The starting design is a 79-residue helical minibinder whose third and fourth helices lie against the exposed strands of its target, a member of the cold-shock DNA-binding protein family. All structures and binding effects here are computed predictions, not experimental findings.

Target: MPTGTVKFFNDDKGFGFITPENGGTDVFVHVSALQRGGSLREGDKVSYELGQDRKTGKSKAENVSVL

Starting binder: MSREERVKEVKKEVYRRLRAKGVEVEDEAYVTRVANKIAEGLDSGKLSESKAERLLDQLVRVAKAQGLDEAVEIVFGDQ

Computed backbone of the complex, before any changes:
Amino acid sequence: MPTGTVKFFNDDKGFGFITPENGGTDVFVHVSALQRGGSLREGDKVSYELGQDRKTGKSKAENVSVL
Amino acid sequence: MSREERVKEVKKEVYRRLRAKGVEVEDEAYVTRVANKIAEGLDSGKLSESKAERLLDQLVRVAKAQGLDEAVEIVFGDQ
């Protein structure tokens, strides 16, 4: 199960990036991907799944949970 | 500085950042929309220069990850 740390989160627009714990490219996250709703903060530890936008093929975080 | 001059300067900066990261600009309207939003915020005092820099950095990061059209809607779009 991928985990990482929120690098930044723009509360006004509901998006941010996650730095994977084991390295690799930062992962885009939209607030709609949070399992329980709410928001994220820089520094939050999260678990997530890597998903792919079917239209664009771009990777993004899905089923995100704050740990 | 006039609003028109500020918009022109912001557009130059947006293009510079996008090109530096290899992001293709398919429609100049996206860049113009971003520049107008930033110029308006700076002129009204609701947006500091440091916050504008962070938003432009965020735009470029999202554009690399999701595409410029999505990035403009996500970072600068209305609800």

Binder residues Q58, R61, V62, A65 and Q66 on helix 3, with I74 and V75 on helix 4, cover an aromatic patch formed by the target's F8, F15, F17 and F28. Each mutant is built on and compared with the baseline, the best design so far.

## Mutant 1

How does R61Y/V62F/A65M affect binding? All three original residues touch target F17; R61 also sits near the target's like-charged K7.

Prediction: Binding strengthens, and this becomes the baseline. Y61 packs against target K7, F8 and F17 and hydrogen-bonds to D26. F62 covers target F15, F17 and F28, while M65 meets F17. Less repulsion and fuller aromatic packing probably help, though the contributions cannot be separated.

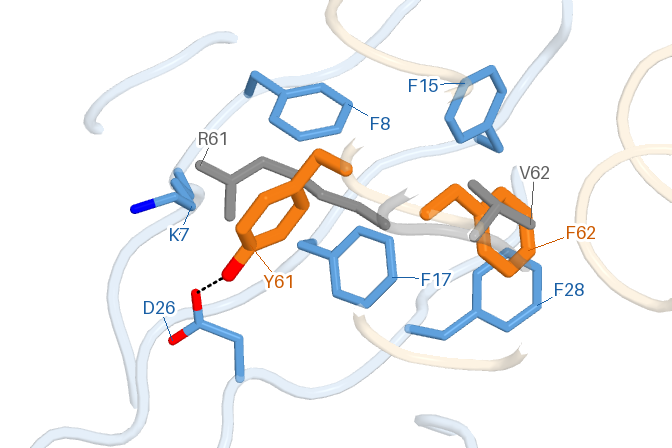
R61Y/V62F beside target K7, F17 and D26, with old side chains gray, new ones orange and target residues blue. The close-ups each come from a single predicted structure, whose polar contacts are dashed; the discussion ignores those that don't recur across predictions.

## Mutant 2

Should we expect M65H/Q66Y/G67Y to bind less well? M65 touches target F17, Q66 hydrogen-bonds with target K58 and S59, and G67 grazes K58.

Prediction: Yes, far less well. No reliable pose emerges; this tight helix end may not accommodate three rings.

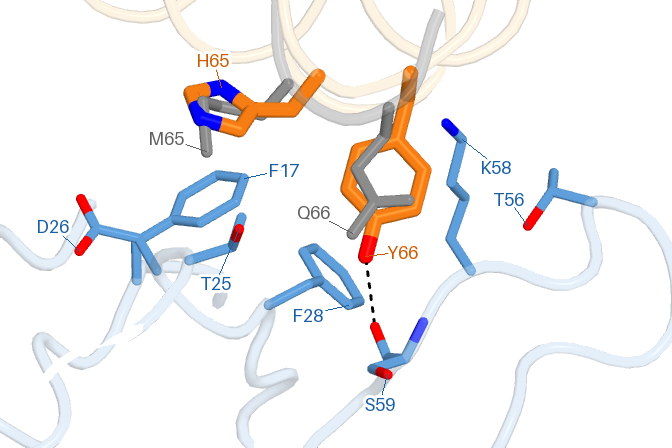
Q66Y and M65H near target F17, F28 and S59.

## Mutant 3

Does F62Y/F76M strengthen binding? F62 sits on the aromatic patch, and F76 against target K13.

Prediction: No, binding gets much weaker. Y62 loses target F17, and M76 only brushes K13. The added hydroxyl may be poorly suited to such nonpolar surroundings.

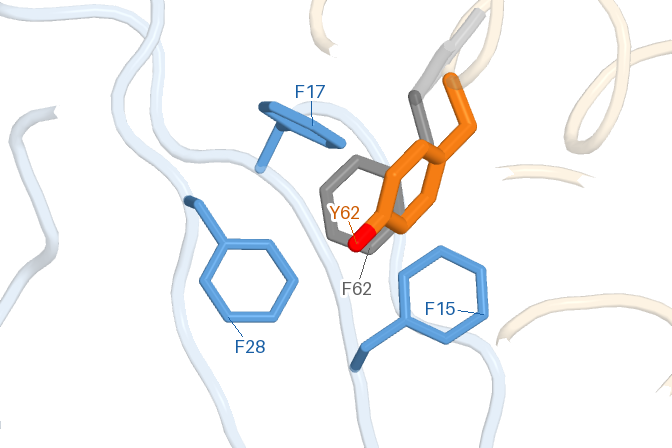
F62Y with target F15, F17 and F28.

## Mutant 4

What does L55E/I74L/F76Q do to binding? L55 and F76 touch target K13, while I74 meets target F28.

Prediction: Binding decreases. E55 hydrogen-bonds to target N10 but approaches D12, L74 shifts to target K13 and F15, and Q76 disengages. Repulsion between the acids and lost packing may outweigh the gains.

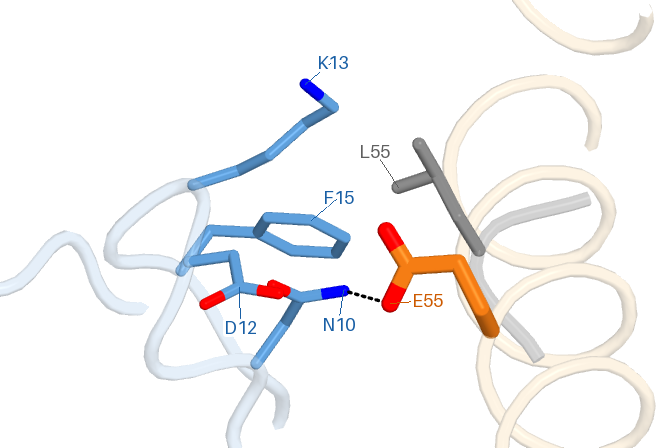
L55E near target N10, D12 and K13.

## Mutant 5

Would K51H/L55Y/Q66T be expected to weaken binding? K51 forms a salt bridge with target D12, L55 touches target K13, and Q66 bonds to the target's S59 backbone.

Prediction: Yes, greatly. The binder cannot be placed confidently. Histidine, usually neutral, may forfeit the salt bridge, and threonine may lack glutamine's reach.

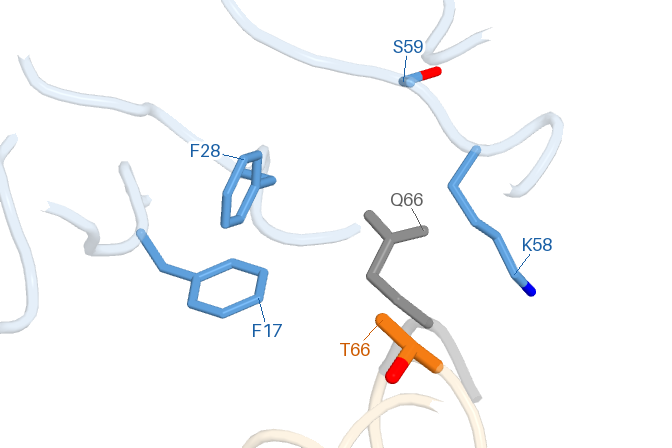
Q66T beside target K58 and S59.

## Mutant 6

Does Q58M/Y61I/Q66V improve binding? The original side chains hydrogen-bond to target N10, D26 and S59, respectively.

Prediction: No, binding is far weaker. The pose is uncertain, but none of the new side chains can supply those bonds, a plausible cause.

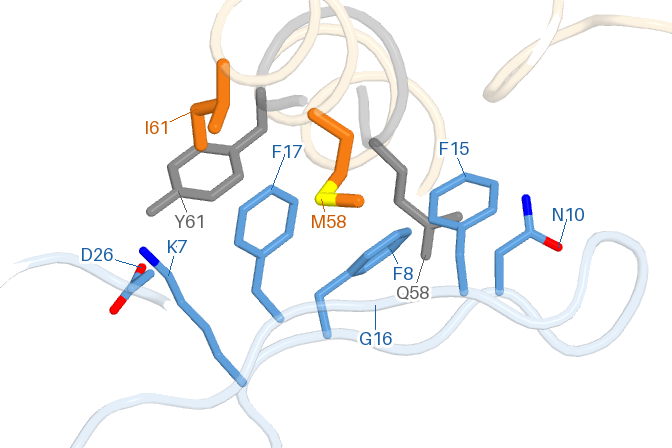
Q58M/Y61I near target F8, N10 and D26.

## Mutant 7

How does binding respond to Q58F/I74M? Q58 lies against target F8 and F15 while bonding to N10; I74 touches target F28.

Prediction: It falls sharply, with no dependable pose. Even beside the target's rings, position 58 may need a polar tip.

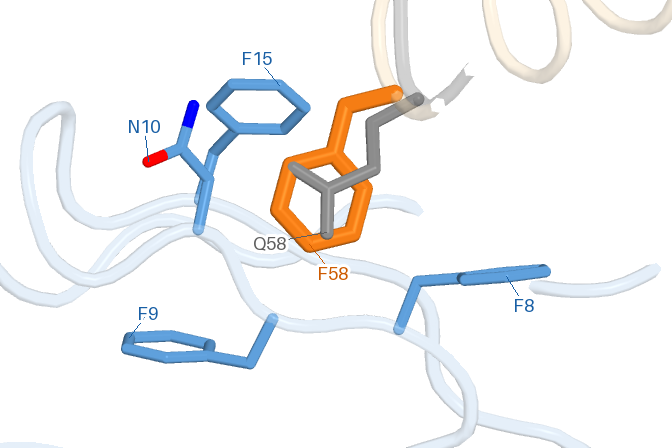
Q58F with target F8, N10 and F15.

## Mutant 8

Is F62L/M65N/V75Y likely to bind less well? F62 and M65 share target F17, and V75 touches target K13 and F15.

Prediction: Yes, weaker binding is expected. The replacements keep their partners, and Y75 adds a backbone hydrogen bond to target K13, but binder L55, Q58 and Y61 lose some packing. Leucine and asparagine perhaps cover the patch less fully.

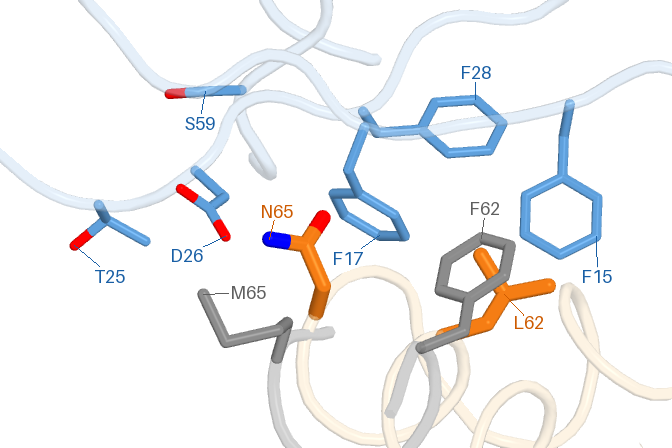
F62L/M65N over target F15, F17 and F28.

## Mutant 9

Does R54A/D69T tighten binding? R54 has no lasting target contact, whereas D69 forms a salt bridge with target K58.

Prediction: No, binding becomes much weaker. Neither new residue engages the target, making the lost charge pair the likelier cause.

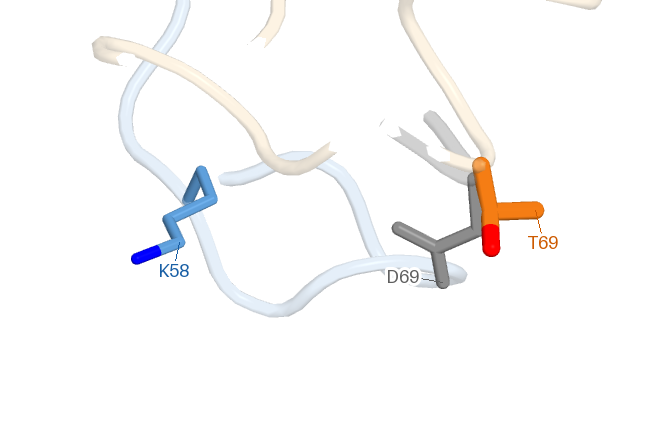
D69T beside target K58.

## Mutant 10

What is the effect of R54M/Q58S/Q66E? R54 has no steady partner, but Q58 and Q66 bond to target N10 and S59.

Prediction: Binding drops steeply, leaving the pose unresolved. Serine may be too short, and glutamate cannot donate a hydrogen bond as glutamine does.

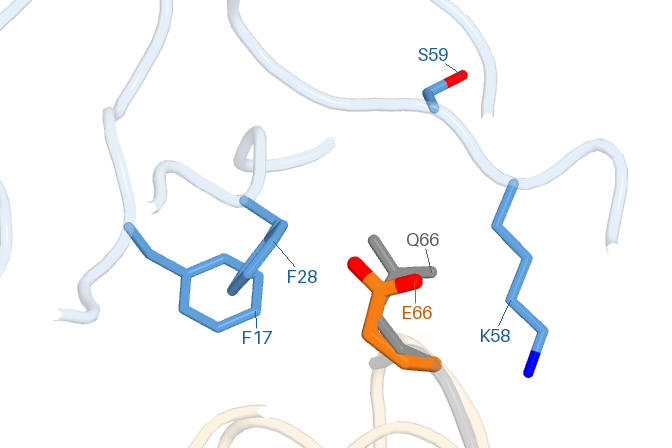
Q66E, laid onto the baseline's pose, near target K58 and S59.

## Mutant 11

Should we anticipate weaker binding from Q66V/G67Q/I74E? Q66 and G67 sit by target K58, and I74 rests on target F28.

Prediction: Yes, far weaker. No trustworthy pose is found. Losing glutamine's amide and putting charge beside the aromatic patch could both hurt.

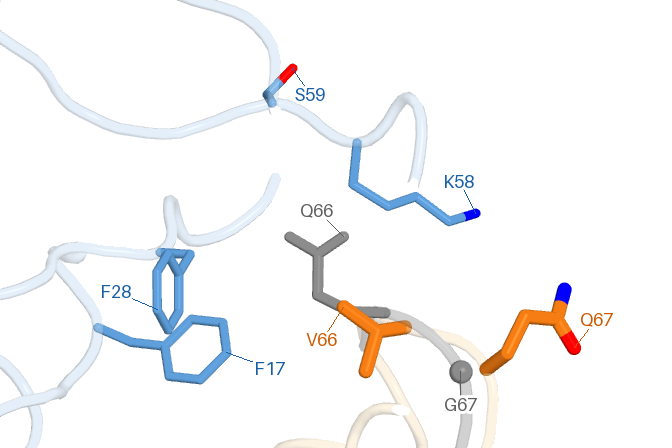
Q66V/G67Q near target F28, K58 and S59.

## Mutant 12

Does Q66F/G67I strengthen binding? Q66 contacts target F17, K58 and S59; G67, in the following loop, skims K58.

Prediction: No, it weakens greatly, and the binder's placement is unclear. Phenylalanine lacks the amide, and the turn may need glycine's flexibility.

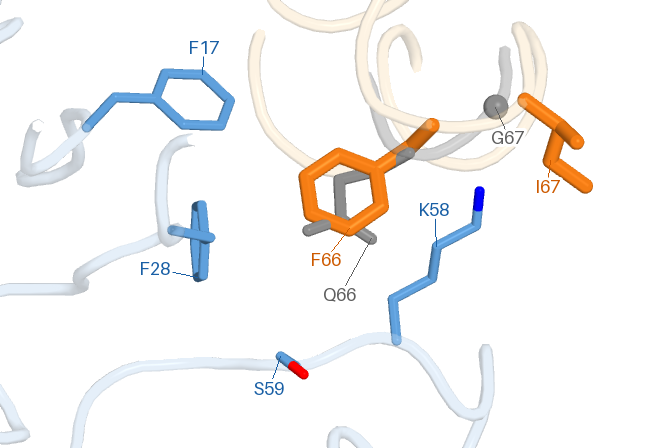
Q66F/G67I beside target F17, K58 and S59.

## Mutant 13

How does F62V/I74A change binding? F62 spans target F15, F17 and F28, sharing the last with binder I74.

Prediction: Binding decreases sharply. Both smaller residues reach only target F15, probably leaving the patch underfilled. V62 reached all three rings in the starting design, so its neighbours seem to matter too.

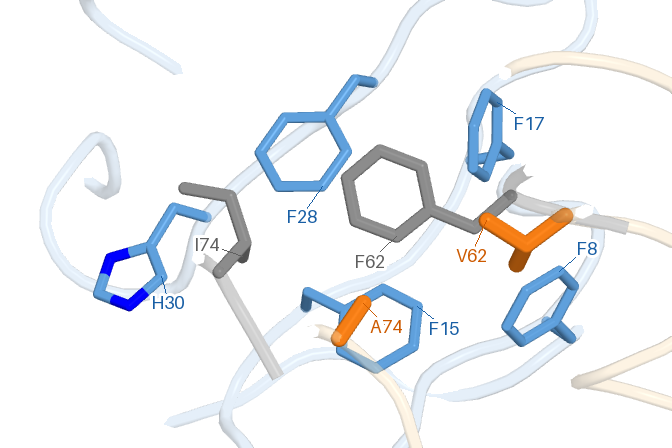
F62V/I74A with target F15, F17 and F28.

## Mutant 14

Would Q58I/E70L bind less well? Q58 bonds to target N10, while E70 lies near the target's like-charged D53.

Prediction: Yes, much less well, without a credible pose. Losing glutamine's hydrogen bond may outweigh any relief from repulsion.

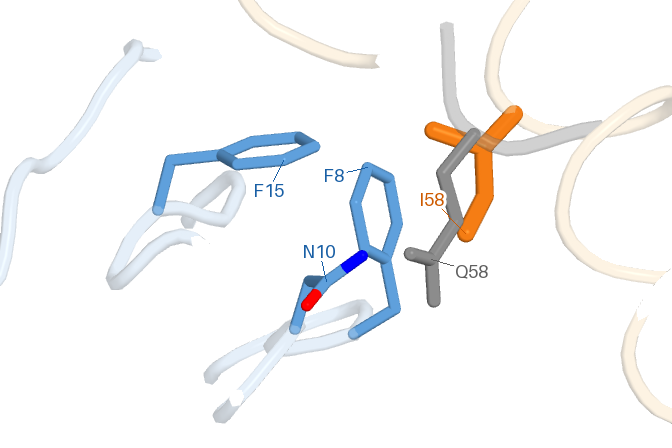
Q58I near target F8, N10 and F15.

## Mutant 15

Does K12R/L59F/V75A improve binding? Binder K12 and L59 make no steady target contact; V75 touches target K13 and F15.

Prediction: Yes, binding strengthens, giving a new baseline. A75 keeps target F15 and hydrogen-bonds through its backbone to K13. F59 grazes target F15, R12 stays unengaged, and I74 gains target F15 and H30, though Q66 loses its backbone bond to K58. Helix 4 may settle better, but the contacts offer no clear explanation: Y75 made the same bond in a losing mutant.

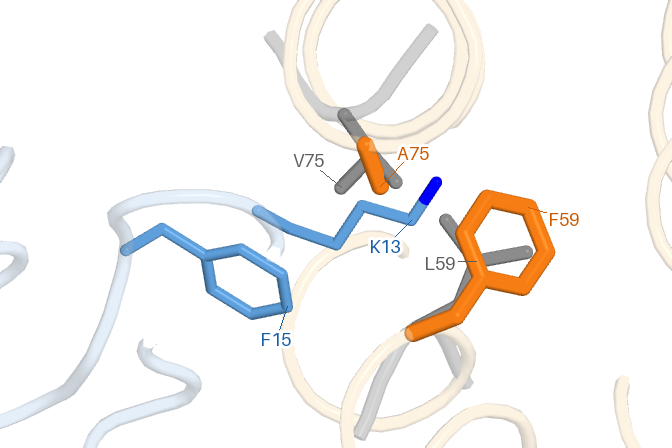
V75A and L59F beside target K13 and F15.

## Mutant 16

What impact does V60A/E70F have? V60 has no stable target contact, and E70 sits near the target's acidic D53.

Prediction: Binding increases, and both substitutions are kept. F70 packs against target F28, D53 and T56, while A60 stays off the interface and I74 loses target F15. Trading repulsion for packing probably explains the gain.

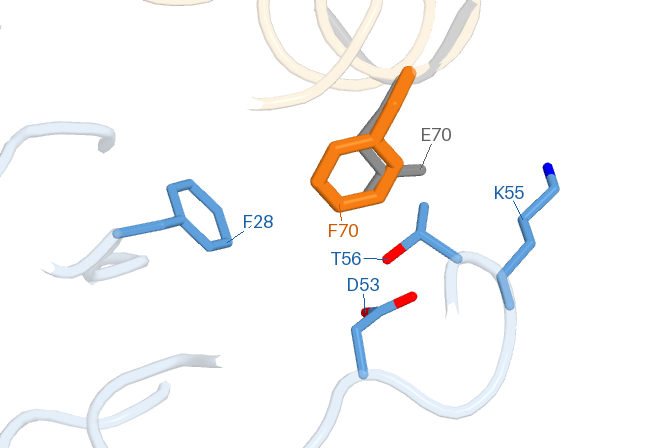
E70F with target F28, D53 and T56.

## What this target wants

The best design is mutant 16, which carries K12R/L59F/V60A/R61Y/V62F/A65M/E70F/V75A and is predicted to bind far better than the start, with a confidently modelled interface.

Final binder: MSREERVKEVKREVYRRLRAKGVEVEDEAYVTRVANKIAEGLDSGKLSESKAERLLDQFAYFAKMQGLDFAVEIAFGDQ

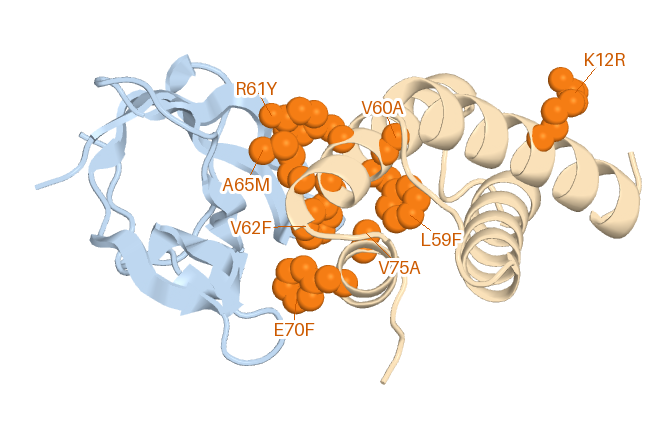
The final complex, with the target pale blue, the binder pale orange and changed side chains as orange spheres.

The predictions favor generous hydrophobic cover for the target's phenylalanines: binder F62 at the centre, with Y61, M65 and F70 around it and a small A75 alongside. Binder L55 and F76 rest on target K13, and I74 on target H30.

They also favor specific polar partners at the rim: Y61 with target D26, and acidic D69 and E73 for target K58 and K55. Glutamines 58 and 66 look especially worth keeping, since every mutant replacing either fares far worse, although each carries other substitutions too.

The changes to avoid appear to be like charges facing target K7, D12 or D53, a smaller or hydroxyl-bearing side chain at binder position 62, and bulk in place of binder G67.